# Mutations in a minibinder designed against a DUF4288 protein

The target was a DUF4288 domain-containing protein from Flavobacteriales.

Target sequence: MATAFLHVDYVEKEKIGSLKFPKGDVLIAEESKKKRVSLIDQAIDAGNFAQFKVMILFQDDTSVKEVETTIWDRKKGKVYLKDGVFIPLERIHKIKFN

Starting binder sequence: QEEEEEELEEFEELLVEEVFTQSRQQLSQFMNFIRENEEKGEELSEEEIRRGFKIFFSLLLNNYQDLMEEYEELLEALARQ

In silico complex, binder last:
Amino acid sequence: MATAFLHVDYVEKEKIGSLKFPKGDVLIAEESKKKRVSLIDQAIDAGNFAQFKVMILFQDDTSVKEVETTIWDRKKGKVYLKDGVFIPLERIHKIKFN
Amino acid sequence: QEEEEEELEEFEELLVEEVFTQSRQQLSQFMNFIRENEEKGEELSEEEIRRGFKIFFSLLLNNYQDLMEEYEELLEALARQ
Repeated sequence: MATAFLHVDYVEKEKIGSLKFPKGDVLIAEESKKKRVSLIDQAIDAGNFAQFKVMILFQDDTSVKEVETTIWDRKKGKVYLKDGVFIPLERIHKIKFN
Repeated sequence: QEEEEEELEEFEELLVEEVFTQSRQQLSQFMNFIRENEEKGEELSEEEIRRGFKIFFSLLLNNYQDLMEEYEELLEALARQ
């Protein structure tokens, strides 16, 4: 049951650039942080291969949000979506493959 | 107790079915990608198809690992009762 987040706002990827992100990682356990990176790298591989979209669950300064999009790259603590738009790695709770 | 075993078996079956459903959807996306390229006259090479299958199998492994983690968390929660 996905009861950890009762209020998740769907957001269009075009609006992510206007969001504000606080400092700090939303995850605590180092094992969870490693799993997150592994899933993001799998998503990048699939995205570059066939533009495979994933659901990204993340948290800005106001709420937990989700976006369905392709992940292109990960560098310097940022997860890049299309057109230079990014989400800080530390703000991502999980990746779901559809 | 026998009743508890039956409930766990039903939950296990639901988890497995969820993984099969998710995996089938992912396979369909991969096959649709191949079909779309063929319709555009841009057939994938043998090497590209192999890469696609390696990506697909990585996603399947992730689905299985997520299932096992979720099941393990359930067993731990039950043991604490």

All structures and binding changes described here were computed, and none was measured.

## 1. Leu59Gln

Leu59, on the binder's second helix, packed against target Phe52 and Phe97. With glutamine there, predicted affinity was essentially unchanged, and the starting design remained the incumbent. Gln59 kept only the Phe97 contact, while binder Glu73 reached target Ala2. The position apparently tolerated a polar side chain despite its aromatic neighbors.

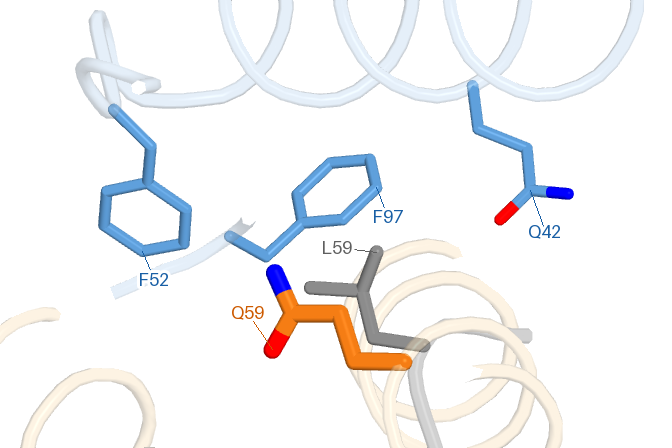
Leu59Gln beside target Gln42, Phe52 and Phe97, with the old side chain in gray, the new one in orange and target residues in blue. Throughout, dashed lines are the polar contacts of just the one model drawn; the text goes by what most predictions agree on, which may be fewer bonds.

## 2. Phe30Leu/Phe33His

Both phenylalanines, on the first helix, lay against target Phe49, and Phe33 also met target Ala50. The double mutant outperformed the incumbent in silico and replaced it.

Leu30 and His33 preserved that packing, and His33 added a hydrogen bond to the Phe49 backbone. Binder Gln26 gained contacts with target Phe52 and Asn98, and binder Asn62 with target Phe97, while binder Asp66 lost its salt bridge to target Lys35. Histidine, a ring that can also hydrogen-bond, may suit this spot, although the two mutations were not tested separately.

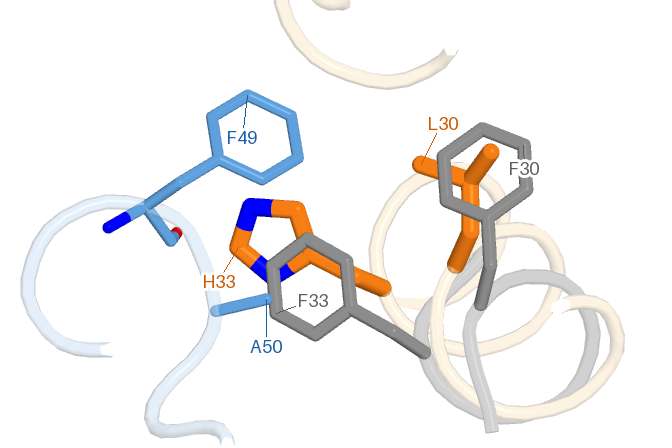
Phe30Leu/Phe33His beside target Phe49 and Ala50.

## 3. Gln29His

In the incumbent, first-helix Gln29 hydrogen-bonded to the backbone of target Ala50 and packed against Phe52 in the same loop. Predicted affinity increased, and His29 was carried forward.

Histidine made the same contacts, perhaps with a better fit from its flat, rigid ring. Binder Phe56 settled against target Ala46 and Ala50. Binder Gln26 left target Asn98 and took over the hydrogen bond to the target's Phe97 backbone from binder Gln22.

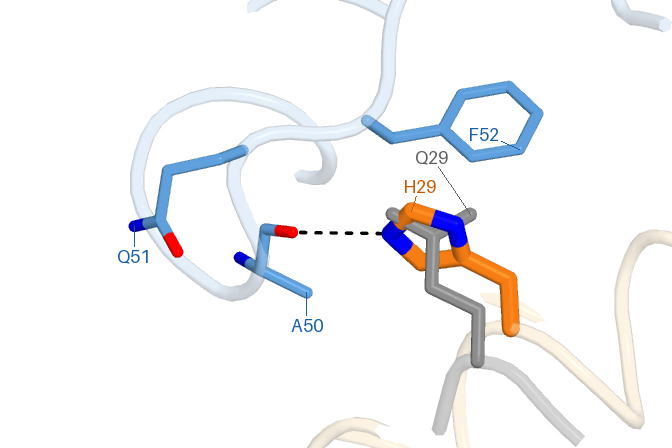
Gln29His beside target Ala50, Gln51 and Phe52.

## 4. Lys54Arg/Ser58Met

On the second helix, Lys54 had no persistent contact with the target, and Ser58 only grazed target Gln42. The variant was predicted to bind about as tightly as the incumbent, which was retained. Arg54 also stayed clear of the target. The longer Met58 packed against Gln42, but binder Gln26 lost its backbone hydrogen bond, so a gain and a loss may have cancelled.

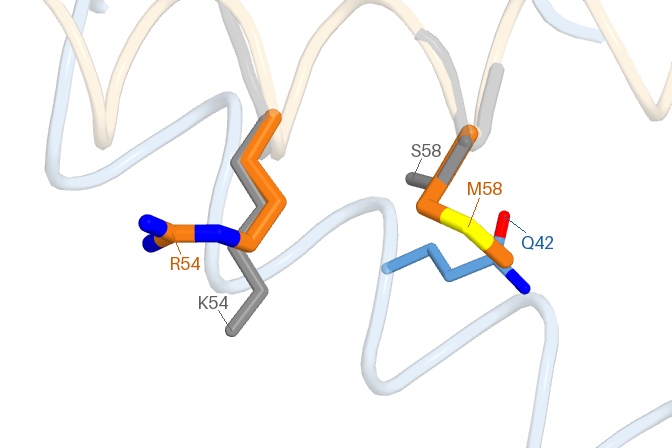
Lys54Arg/Ser58Met with target Gln42.

## 5. Ile55Asn/Glu73Tyr

Ile55, on the second helix, rested on Asp45, Ala46 and Phe49 of a target helix. Farther along the binder, Glu73 brushed target Met1 and Ala2. This variant was expected to be a far weaker binder and was discarded. It could not be placed reliably on the target. Putting a polar amide on a largely hydrophobic patch was the likelier cause, though Tyr73 may have contributed.

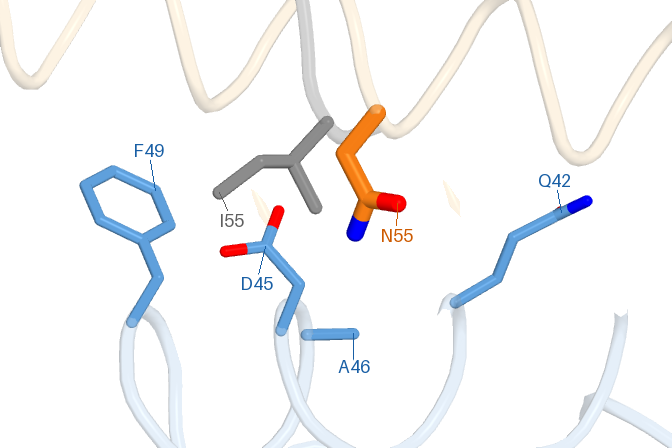
Ile55Asn beside target Gln42, Asp45, Ala46 and Phe49.

## 6. Arg51Trp/Ser58Tyr

These second-helix residues made only glancing contacts, Arg51 with target Phe49 and Ser58 with target Gln42. Predicted affinity decreased sharply, and the incumbent stood. No dependable binding geometry emerged. Two bulky rings flanking binder Ile55 may have crowded the target helix, and the charge near target Asp45 was also removed. Since methionine had been tolerated at 58, length alone seemed an unlikely problem there.

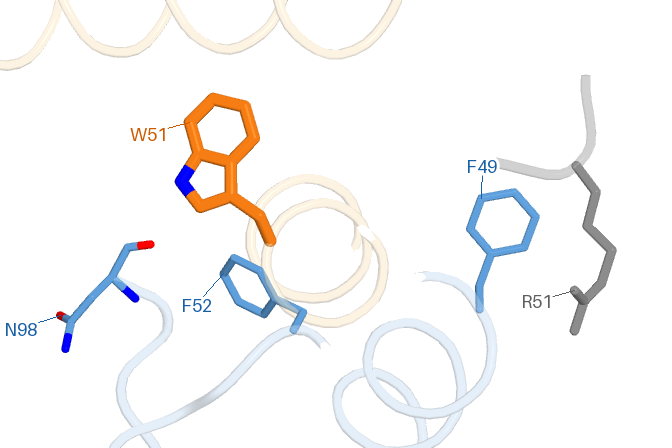
Arg51Trp, with the variant superimposed on the earlier design's pose, shown with target Phe49, Phe52 and Asn98.

## 7. Leu30Thr/Glu73Phe/Arg80Phe

Leu30 packed against target Phe49. Glu73 lay at the fringe of target Met1 and Ala2, and Arg80, near the binder's C-terminus, had no lasting contact. The triple mutant underperformed severely in silico and was dropped, its position on the target being uncertain. Threonine, smaller and more polar than leucine, probably covered Phe49 poorly. However, both variants with an aromatic residue at 73 had now lost a defined pose, so that mutation could not be excused.

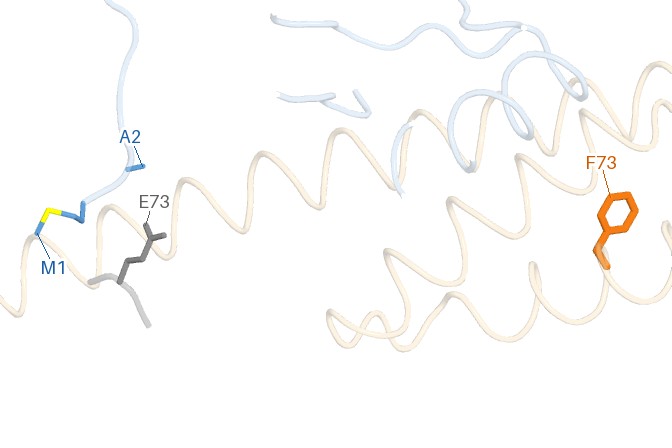
Glu73Phe, with the variant superimposed on the earlier design's pose, near target Met1 and Ala2.

## 8. His29Gly

His29 supplied a hydrogen bond to the target's Ala50 backbone and packing against Phe52. The glycine variant was predicted to bind much more weakly and was not kept.

Gly29 lost the hydrogen bond and scarcely reached Phe52. Binder Gln26 lost its contacts and binder Phe56 left target Ala46, while binder Gln22 and Arg51 picked up target Phe97 and Phe49, respectively. This single mutation suggested that the side chain at 29 anchored the target loop, although glycine may also have destabilized the helix.

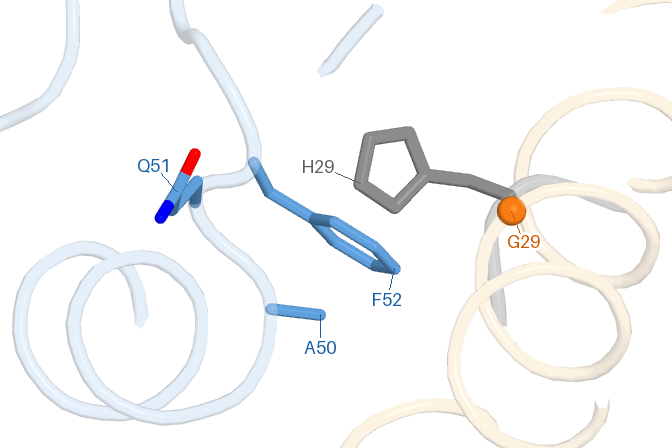
His29Gly beside target Ala50, Gln51 and Phe52.

## 9. Gln25Asn/His29Thr

Gln25, one helical turn from His29, lightly touched target Asn98, while His29 engaged target Ala50 and Phe52. Predicted affinity decreased, leaving the incumbent in place.

Asn25 remained marginal. Thr29 packed against Phe52 but made no hydrogen bond to Ala50, and several surrounding contacts shifted. The smaller penalty than with glycine was consistent with threonine preserving the packing while being too short to reach the backbone, though Asn25 was not tested alone.

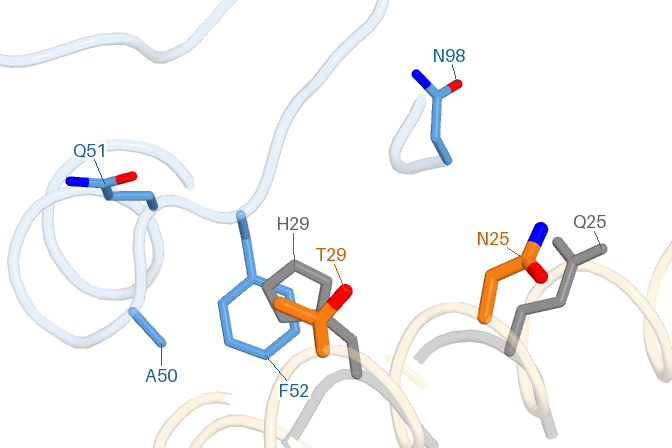
Gln25Asn/His29Thr beside target Ala50, Gln51, Phe52 and Asn98.

## 10. Ile55Glu

This step altered only Ile55, which sat against target Asp45, Ala46 and Phe49. The mutant was expected to be a much weaker binder and was rejected. As in step 5, the complex had no reliable arrangement. Glutamate would bring a negative charge next to Asp45 and onto a nonpolar surface, and both results pointed to a need for a hydrophobic side chain here.

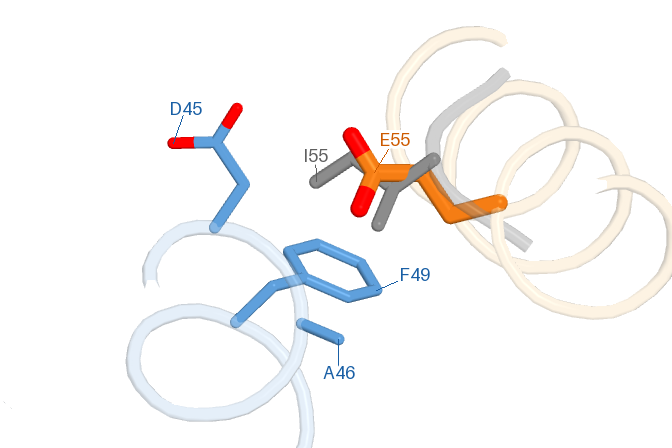
Ile55Glu beside target Asp45, Ala46 and Phe49.

## 11. Phe56Asp/Asn62Phe

On the second helix, Phe56 packed against target Ala46, Ala50 and Phe52. Asn62 lay against target Leu39 and Phe97 and hydrogen-bonded to target Gln42. The pair underperformed the incumbent by a wide margin in silico and was set aside.

Asp56 made no stable contact, and Phe62 kept the packing without the hydrogen bond. Binder Gln26 and Leu30 also disengaged, although binder Arg51 gained target Asp45 and Phe49. A charge beside the hydrophobic patch was a plausible cause, but the bulk of Phe62 could also have been responsible.

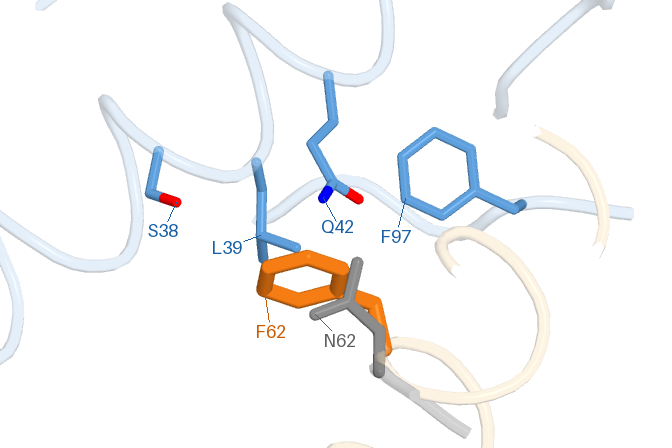
Asn62Phe beside target Ser38, Leu39, Gln42 and Phe97.

## 12. Gln26Ile/Glu48Ile

First-helix Gln26 packed against target Phe52 and hydrogen-bonded to the Phe97 backbone, while second-helix Glu48 just reached target Phe49. Predicted affinity fell steeply, and neither mutation was adopted.

Ile26 kept Phe52 but could not form the hydrogen bond, which binder Asn63 made instead. Binder Ile48, Ile34 and Arg51 gathered on target Phe49, while binder His33 lost its packing there and binder Phe56 left both target alanines. The new hydrophobic contacts may have displaced better ones.

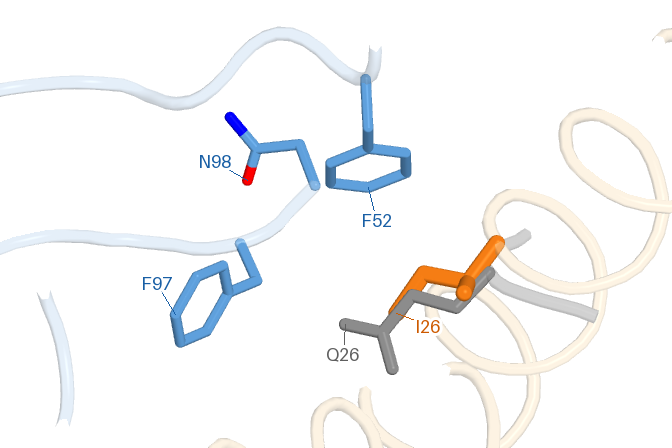
Gln26Ile beside target Phe52, Phe97 and Asn98.

## 13. Gln22Leu

Gln22, on the first helix, made only slight contact with target Phe97. With leucine, the design was predicted to bind more weakly, so the incumbent held. Leu22 packed against target Asn98 and binder Asn63 bonded to the target's Phe97 backbone, while binder Phe56 lost target Ala46. These changes did not clearly explain the result, although the target's polar C-terminus may favor a polar neighbor.

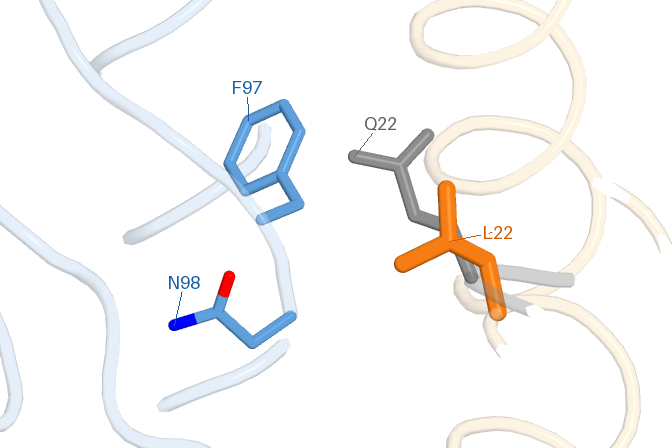
Gln22Leu beside target Phe97 and Asn98.

## 14. Gln26Asn/Glu36Asp

Both mutations shortened a first-helix side chain. Gln26 bridged target Phe52 and the Phe97 backbone, whereas Glu36 had no regular target partner. The variant underperformed in silico and was not retained.

Asn26 kept Phe52 but bonded to the backbone of target Asn98, and Asp36 remained unengaged. Binder Phe56 lost all its target contacts, while binder Arg51 gained target Asp45 and Phe49. The shorter amide may have shifted the binder, and both new residues are also poorer helix formers than those they replaced.

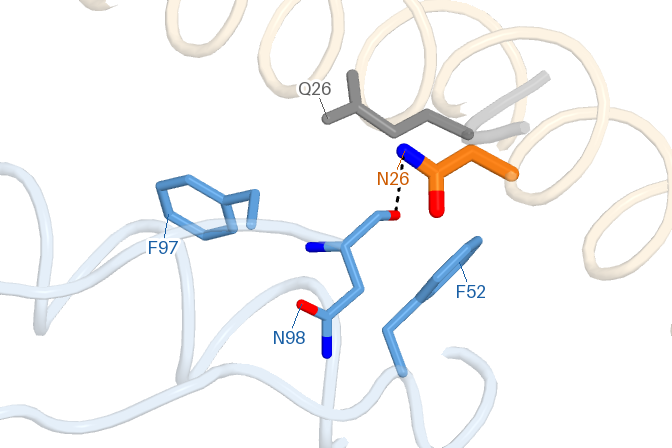
Gln26Asn beside target Phe52, Phe97 and Asn98.

## 15. Glu73Arg

This step reversed the charge at Glu73, which skimmed target Met1 and Ala2. Predicted affinity stayed about level, and the incumbent was kept. Arg73 only brushed Ala2, suggesting that the sign of the charge mattered little at this peripheral site.

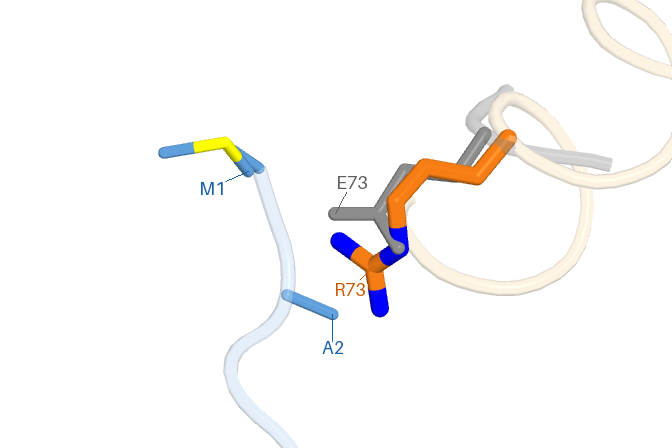
Glu73Arg near target Met1 and Ala2.

## 16. Glu18Arg/Leu59Met/Asn62Ser

First-helix Glu18 had no sustained target contact. Leu59 packed against target Phe52 and Phe97, and Asn62 engaged target Leu39, Gln42 and Phe97. The triple mutant was predicted to bind more tightly and became the incumbent.

Arg18 stayed off the target, Met59 kept both phenylalanines, and Ser62 retained only Phe97. Binder Arg51 gained target Phe49, while binder Gln26 left target Phe52 and binder Phe56 left both target alanines. Flexible methionine and small serine may have accommodated Phe97 better, but the contacts did not account for the gain, and no mutation was isolated. Similar Phe56 losses therefore could not by themselves explain the earlier declines.

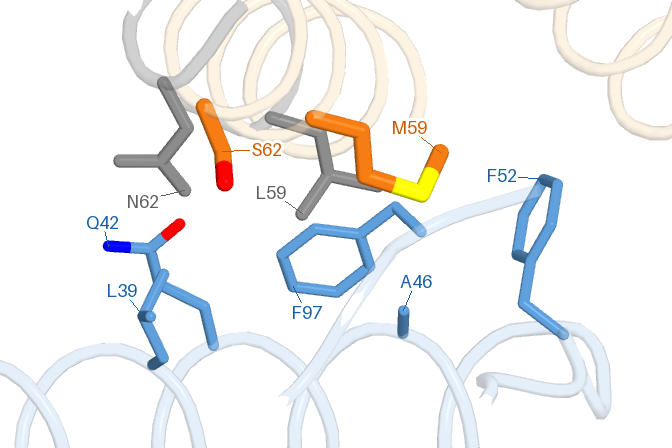
Leu59Met/Asn62Ser beside target Leu39, Gln42, Ala46, Phe52 and Phe97.

## The best design and the target's preferences

The best design carried Glu18Arg/Gln29His/Phe30Leu/Phe33His/Leu59Met/Asn62Ser from steps 2, 3 and 16. It was predicted to bind far more tightly than the starting design, with a confidently modelled interface.

Final binder sequence: QEEEEEELEEFEELLVERVFTQSRQQLSHLMNHIRENEEKGEELSEEEIRRGFKIFFSMLLSNYQDLMEEYEELLEALARQ

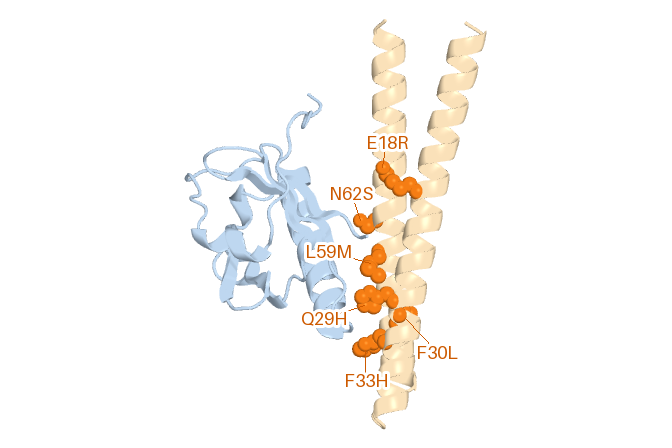
The final complex, with the target in pale blue, the binder in pale orange and side chains that differ from the start as orange spheres.

The predictions favored nonpolar packing on target Phe49, Phe52 and Phe97, edged by hydrogen bonds to the target's backbone. The clearest preferences were hydrophobic isoleucine at binder position 55, over target Ala46 and Phe49, and histidine at 29, which both packed against Phe52 and reached the Ala50 backbone. Combined mutations supported binder Leu30 and His33 at Phe49, and Met59 with a small Ser62 at Phe97. Glutamine was preferred at 22 and probably at 26. At the margins of the final interface, binder Arg51 rested on target Phe49, binder Asn63 bonded to the target's Phe97 backbone, and binder Glu69 paired with target Lys35.

The predictions argued against polar or acidic residues at binder position 55, short side chains at 29 and leucine at 22. Less certainly, because they came with other mutations, they disfavored Thr30, Ile48, Asp56 and aromatic rings at 51, 58, 62 or 73. Added contacts alone were a poor guide to predicted affinity against this target.